The target is a transcriptional repressor from Anaerococcus.

Target sequence: METNEIRKIFEKNNQKFTKQREIIFNVLKDSSPKHVTPEELFSKVHEDHKQVGIATIYRTLNIFEELGIVNKQEFTDQAYTYELIDPVNDHHDHIICTNCGKIMEDKCLSNNELANSLKKDYGFDLKYYSLRIYGICSDCQDKKE

Starting minibinder sequence: MSYNVKLDSYEREKLKKVSMEIFMMDAEAGDMIDEAEDKGNDELEEFLKDIVIDLNEVKMIIDSVL

Computed backbone of the complex, before any changes:
């Protein structure tokens, strides 16, 4: 998703795409791994943009979530991570180990079949989604309890 | 510069409140930066950026001991 696309989303929703929001978006777009906590995002932004405060990070992430620009994922103990939504190219599903909390990303678990079923059964026009899948990772399966 | 500060539970709670108040000041200053940008008030915008830099630095120092 490019900056011009985000600007159009903000304009359509009568929101201002400020310099601070543009800075935060670009850092988030270039992030690796793609999911970050607000504090991780702040640290990355702070490297080159000390004028962007931690409170602006939180507010901007909330606005991005409301506008469908990012997904908000509960990570552990009410901690949240955020990642950019790419409805055209990728869908990310999070696979979470219930024993150790390890998070893995998997592409393509959610594809056209889900979208077609929702449209067929409910007339629902699927825009985006994310799945959280809970289980036991291979490392935890190899260990006793 | 890192600090090695020992805090009891009361002192820790009070510093958490100070850190939260700085967070609220940061939020207000950030809003004013956006407003100054919109109005083309470059002098105020640059002043407020300096204020935000200092607020974040103080908050980071406090948080480093919590």

All structures and outcomes described here are computed predictions rather than measurements, and real binding may differ.

The first step, glutamine in place of the binder's Lys49, is predicted to boost binding. Both side chains reach from helix 2 to rest against target Gln51, so the contacts alone do not explain the gain. A neutral amide may suit this polar neighbour better than a positive charge does. The variant becomes the incumbent, the best design so far, on which further substitutions are made.

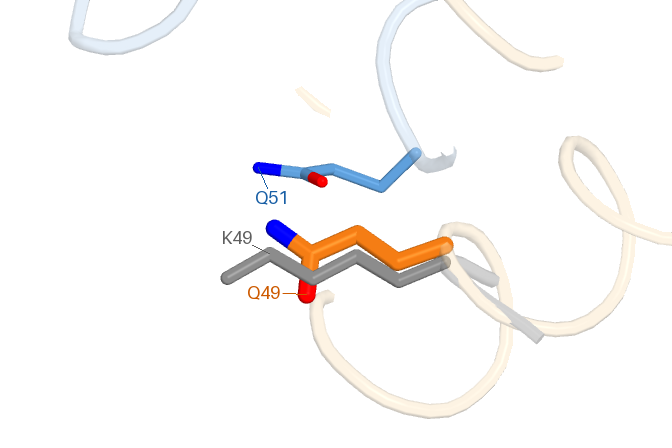
Glutamine (orange) in place of binder Lys49 (gray), with target Gln51 (blue). The close-ups each come from a single predicted structure, whose polar contacts are dashed; the text goes by what most predictions agree on, which may be fewer bonds.

Glutamine in place of Asp38, together with tyrosine in place of Gln49, is expected to reduce affinity. Position 38, on helix 1, gives up its salt bridge and only grazes target Lys16, while the tyrosine lies against target Gln20 and Gln51. Binder Asp34 trades its hydrogen bond to target Gln20 for a salt bridge with target Arg21, binder Met60 meets target Phe42, and binder Val52 leaves target Gln51. Neither substitution can be blamed alone, and both are dropped.

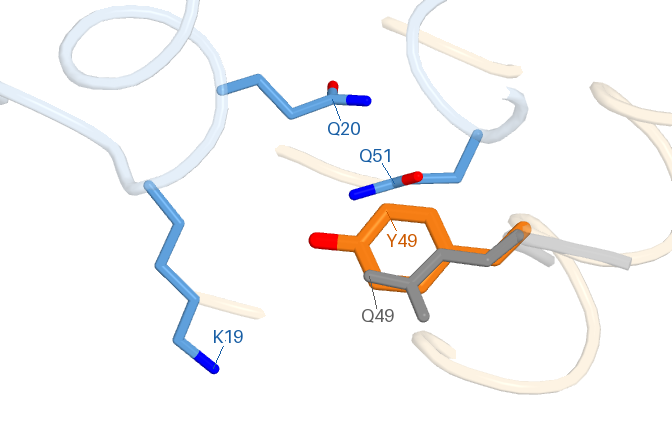
Tyrosine in place of binder Gln49, with target Lys19, Gln20 and Gln51.

Pairing glutamate in place of Asp26 with serine in place of Glu37 is predicted to destabilize the complex severely. In the incumbent, Asp26 hydrogen-bonds to the backbone of target Ile54 and Ala55, and Glu37 to that of target Lys19. The variant cannot be placed reliably on the target. Bonds to a backbone demand a precise reach, so lengthening one side chain or shortening the other could be responsible.

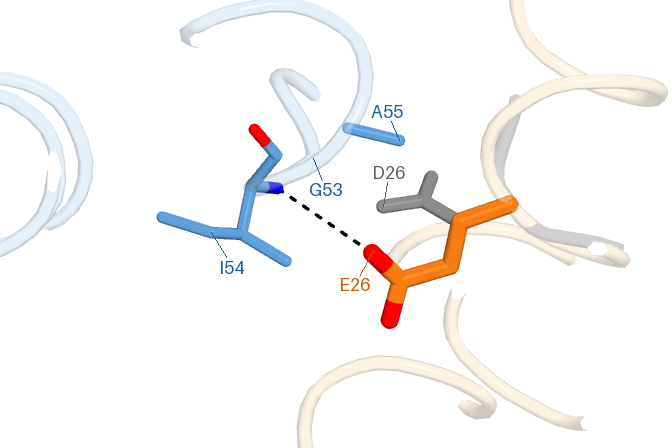
Glutamate in place of binder Asp26, with target Gly53, Ile54 and Ala55.

Methionine in place of Phe23 is predicted to diminish binding sharply. The phenyl ring sits against target Ile54, Ala55 and Tyr58, whereas methionine keeps only the latter two. The hydrogen bond from binder Asp34 to target Gln20 also disappears. A flexible chain probably covers this hydrophobic patch less well than a broad, rigid ring.

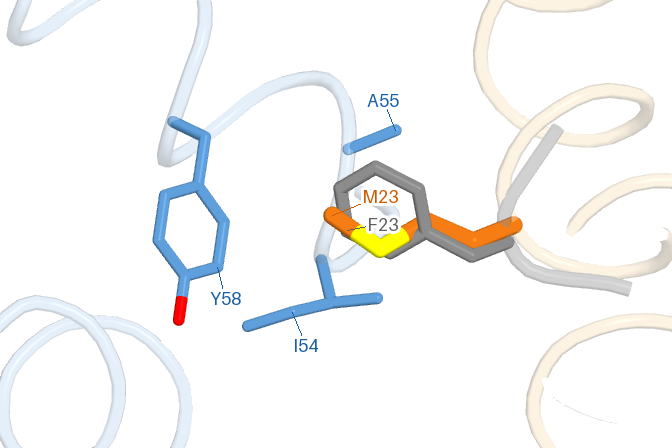
Methionine in place of binder Phe23, with target Ile54, Ala55 and Tyr58.

With proline in place of binder Val52, affinity is expected to be greatly reduced. Valine contacts target Gln51, but the proline variant has no dependable bound arrangement. Proline lacks the backbone amide hydrogen that a helix uses, and may distort helix 2 where it faces the target.

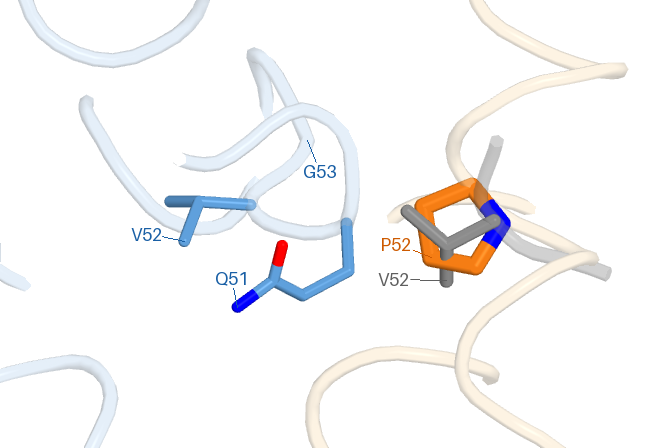
Proline in place of binder Val52, with the target's Gln51, Val52 and Gly53.

The next step, phenylalanine in place of Ile53, is predicted to destabilize the complex substantially. Isoleucine spans target Lys50 and Gln51, while the ring meets only Lys50, and binder Val52 loses Gln51 as well. Binder Asp34 exchanges its bond to target Gln20 for salt bridges with target Arg21 and Arg59. Changes on both helices suggest that the bulkier residue shifts how the binder sits.

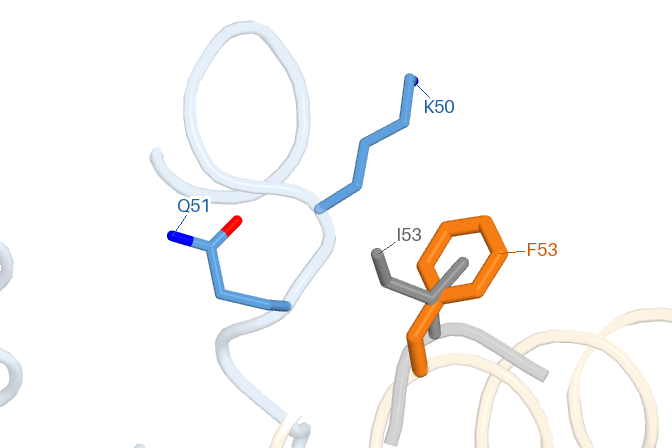
Phenylalanine in place of binder Ile53, with target Lys50 and Gln51.

Phenylalanine in place of Asp26 and tyrosine in place of Ile33 are together predicted to diminish binding drastically. The incumbent's Asp26 nestles against target Gly53 and Ala55, and its Ile33 against target Gln20. No trustworthy complex emerges for the variant. Phenylalanine cannot reproduce the aspartate's hydrogen bonds to the target backbone, and either ring might crowd the interface, but their effects are not separated.

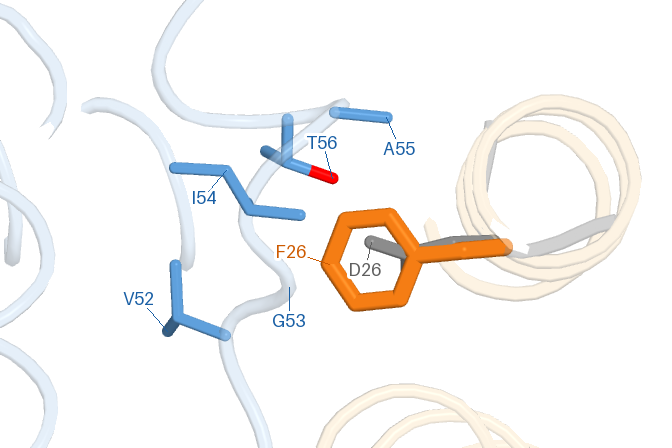
Phenylalanine in place of binder Asp26, overlaid on the incumbent's pose, with target Val52, Gly53, Ile54, Ala55 and Thr56.

Combining tyrosine in place of Glu37 with alanine in place of Ile53 is expected to reduce affinity greatly. Glu37 lies along target Thr18 and Lys19 and bonds to the latter's backbone, while Ile53 covers target Lys50 and Gln51. The variant's position is too uncertain to assign contacts. It plausibly loses support on both helices at once.

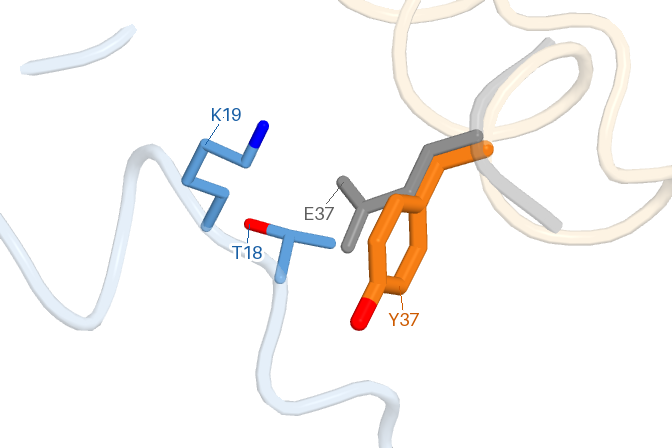
Tyrosine in place of binder Glu37, with target Thr18 and Lys19.

Serine in place of Asn56 is predicted to diminish binding. Asparagine leans on target Phe42 and hydrogen-bonds to the backbone of target Ile54. Serine, apparently too short for either role, merely brushes target Phe42 and Gly53. In addition, binder Asp34 loses target Gln20 while pairing with target Arg59, and binder Val52 parts from target Gln51.

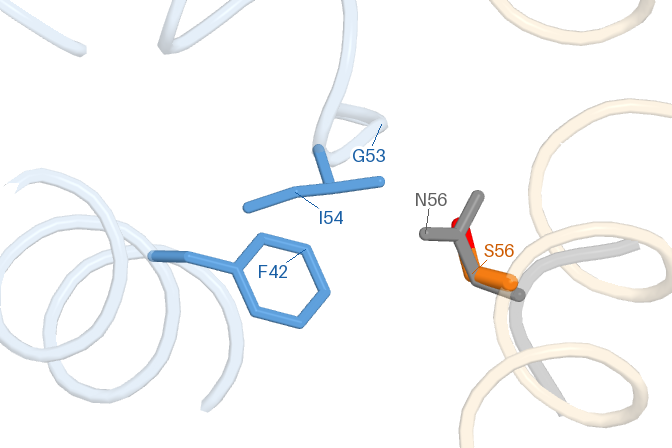
Serine in place of binder Asn56, with target Phe42, Gly53 and Ile54.

Asparagine in place of binder Val52 is predicted to destabilize the complex. Packing against target Gln51 gives way to a hydrogen bond with its backbone. However, binder Asn56 abandons target Phe42 and Ile54 for the backbone of target Lys50, and binder Asp26 no longer packs against target Ala55. The new hydrogen bonds seem not to repay the displaced contacts, and the incumbent stands.

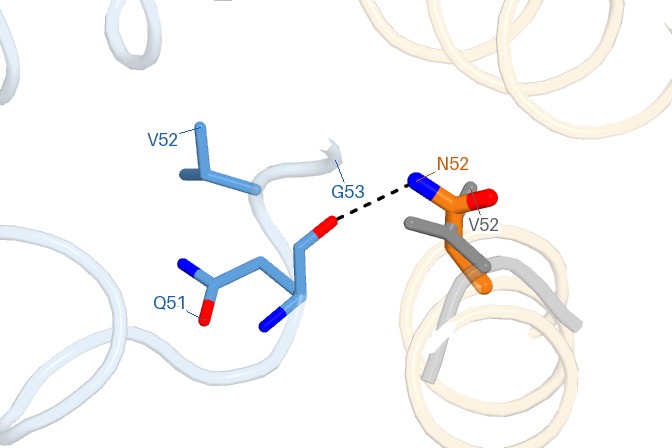
Asparagine in place of binder Val52, with the target's Gln51, Val52 and Gly53.

A step with proline in place of Asp31 and asparagine in place of Asp38 leaves predicted affinity essentially unchanged. Salt bridges to target Arg59 and Lys16, respectively, become simple packing contacts, and binder Asn56 loses its bond to target Ile54. Binder Asp34 gains a salt bridge with target Arg59, which may compensate. The two original bridges appear replaceable, though the variant is not retained.

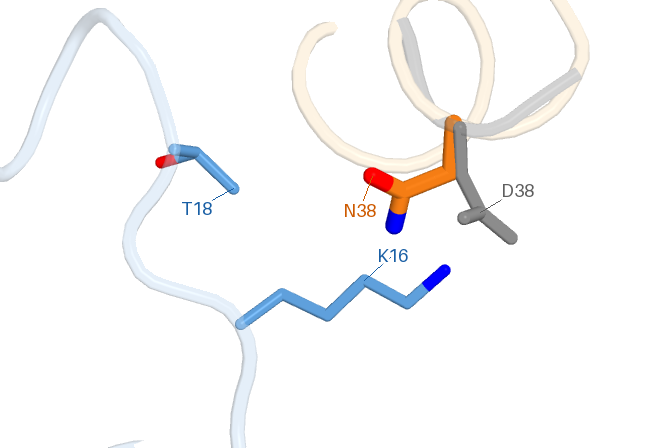
Asparagine in place of binder Asp38, with target Lys16 and Thr18.

Glutamine in place of Met60 is expected to enhance affinity. Methionine rests on target His46, whereas glutamine only skims target Phe42 and His46, so added contact does not account for the result. A polar side chain may be better suited to what is probably a partly exposed edge. The substitution joins Gln49 in the incumbent.

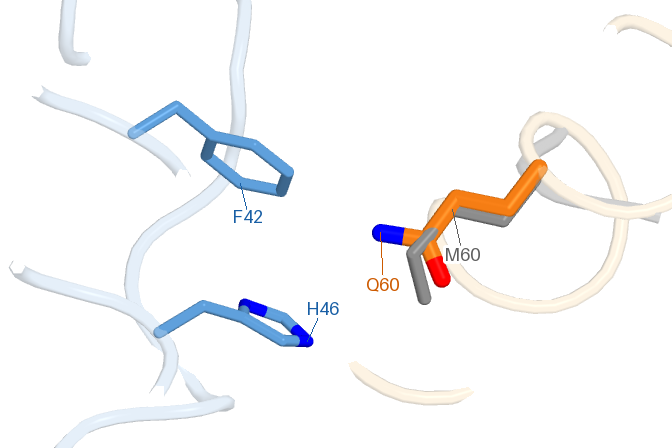
Glutamine in place of binder Met60, with target Phe42 and His46.

Asparagine in place of Ala27, combined with methionine in place of Asp31, is predicted to stabilize the complex. Alanine scarcely reaches target Ala55, but asparagine packs against it and adds hydrogen bonds to target Arg59 through both side chain and backbone. Methionine gives up the salt bridge with that arginine while still lying against it. Hydrogen bonding and packing may serve the arginine better than this ion pair does, although neither substitution is tested alone. Both are carried forward.

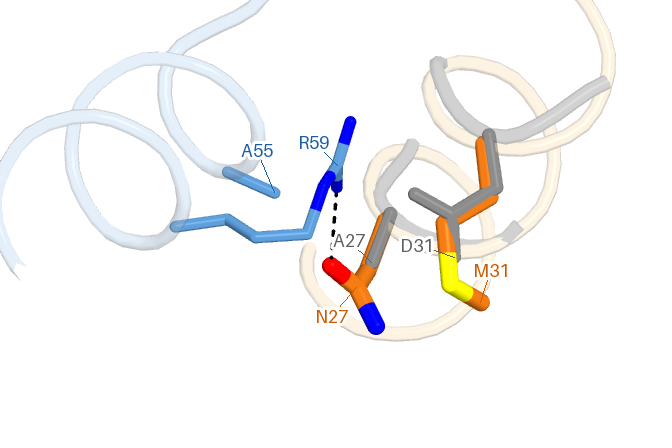
Asparagine in place of binder Ala27 and methionine in place of binder Asp31, with target Ala55 and Arg59.

Threonine in place of Gln49 is predicted to diminish binding steeply. Glutamine contacts target Gln51, while the variant finds no convincing placement. One contact hardly explains so large an effect, but threonine's short, β-branched side chain may both lack the reach of glutamine or lysine and sit less comfortably in the helix.

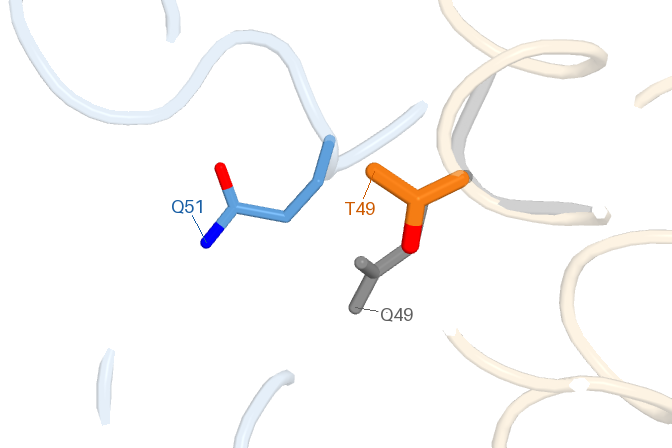
Threonine in place of binder Gln49, with target Gln51.

Alanine in place of binder Val52 is expected to reduce affinity sharply. In the current incumbent, this valine makes only glancing contact with the target's Gln51, Val52 and Gly53. Alanine settles against target Gln51 and binder Gln60 gains a hydrogen bond to target His46, but binder Asn56 loses target Phe42, Gly53 and Ile54. Asparagine at position 52 also dislodges Asn56, so valine may act as a spacer that keeps this neighbour aligned.

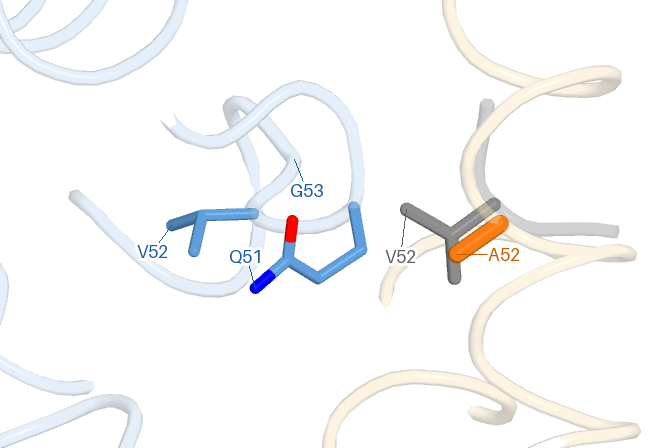
Alanine in place of binder Val52, with the target's Gln51, Val52 and Gly53.

The complex is predicted to be strongly destabilized by proline in place of Asp26. Proline cannot supply the aspartate's hydrogen bonds to the backbone of target Ile54 and Ala55, and no reliable binding mode is found. It may also bend helix 1, although disruption of those bonds is an explanation that fits all three replacements tried here.

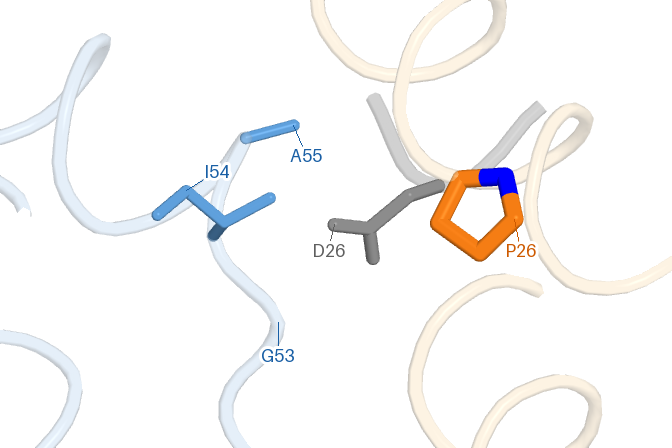
Proline in place of binder Asp26, with target Gly53, Ile54 and Ala55.

Glutamate in place of Phe23 is predicted to diminish binding greatly. Of the ring's partners on the target, only Tyr58 remains, while Ile54 and Ala55 are lost. Like methionine, glutamate covers less of the patch, and it probably pays a further cost for bringing a charge to a nonpolar surface.

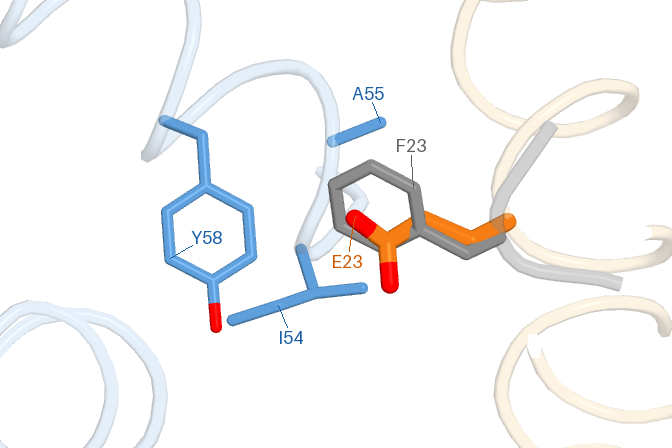
Glutamate in place of binder Phe23, with target Ile54, Ala55 and Tyr58.

Lysine in place of Asp34 is expected to reduce affinity severely. The incumbent's aspartate hydrogen-bonds to target Thr18 and Gln20 and forms a salt bridge with target Arg59. The variant's placement is unresolved. Reversing the charge presumably breaks this network and invites repulsion from a surface rich in lysine and arginine.

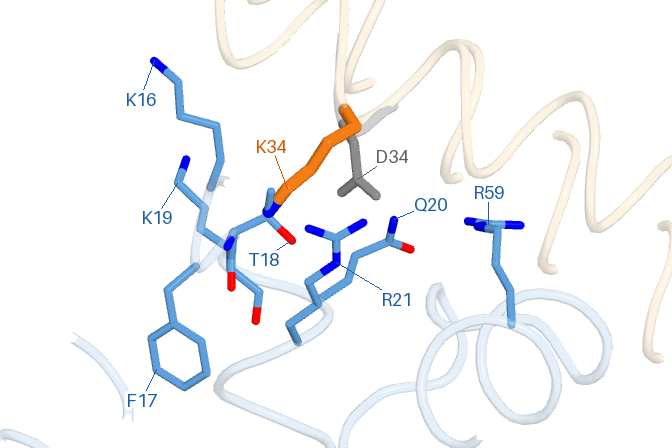
Lysine in place of binder Asp34, overlaid on the incumbent's pose, with target Lys16 through Arg21 and Arg59.

Aspartate in place of Gly30 is predicted to destabilize the complex drastically. Glycine approaches closely enough for its backbone to hydrogen-bond to target Gln20, whereas the variant yields no credible docking. There is probably too little room for the side chain, even though its charge would complement the nearby target Arg59.

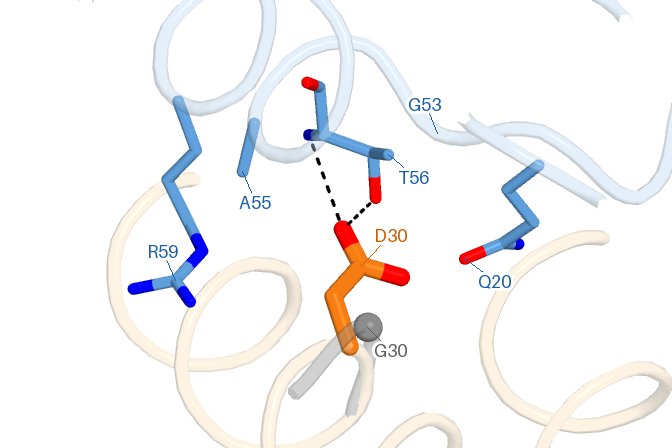
Aspartate in place of binder Gly30, with target Gln20, Gly53, Ala55, Thr56 and Arg59.

The best design overall carries asparagine in place of Ala27, methionine in place of Asp31, glutamine in place of Lys49 and glutamine in place of Met60. Together these are expected to enhance affinity greatly over the starting design, and the interface is modelled with confidence.

Final sequence: MSYNVKLDSYEREKLKKVSMEIFMMDNEAGMMIDEAEDKGNDELEEFLQDIVIDLNEVKQIIDSVL

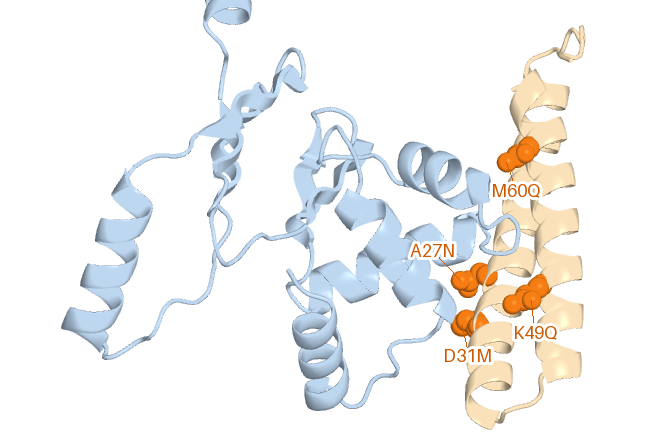
The whole final complex, with the target in pale blue, the binder in pale orange and the side chains that differ from the start as orange spheres.

Against this target, the predictions favor a binder whose first helix presents an aromatic ring at position 23 to target Ile54, Ala55 and Tyr58, an aspartate at 26 to the backbone of target Ile54 and Ala55, and a glycine at 30 for close approach to target Gln20. They also favor an aspartate at 34 linking target Thr18, Gln20 and Arg59, and the pairing of binder Asn27 and Met31 around that arginine. Binder Glu37 appears worth keeping for its bond to target Lys19, though it is never varied alone, while the salt bridges from positions 31 and 38 seem dispensable.

On the second helix, the predictions prefer glutamine at 49 and 60, branched aliphatic residues at 52 (valine) and 53 (isoleucine) beside target Gln51, and an asparagine at 56 that reaches target Phe42 and the backbone of target Ile54. They disfavor proline at 26 or 52, a positive charge at 34, added bulk at 30 or 53, loss of the ring at 23, and shorter side chains at 49, 52 or 56. They also argue against gaining a hydrogen bond or salt bridge at the price of dislodging binder Asn56 from its packing or binder Asp34 from target Gln20.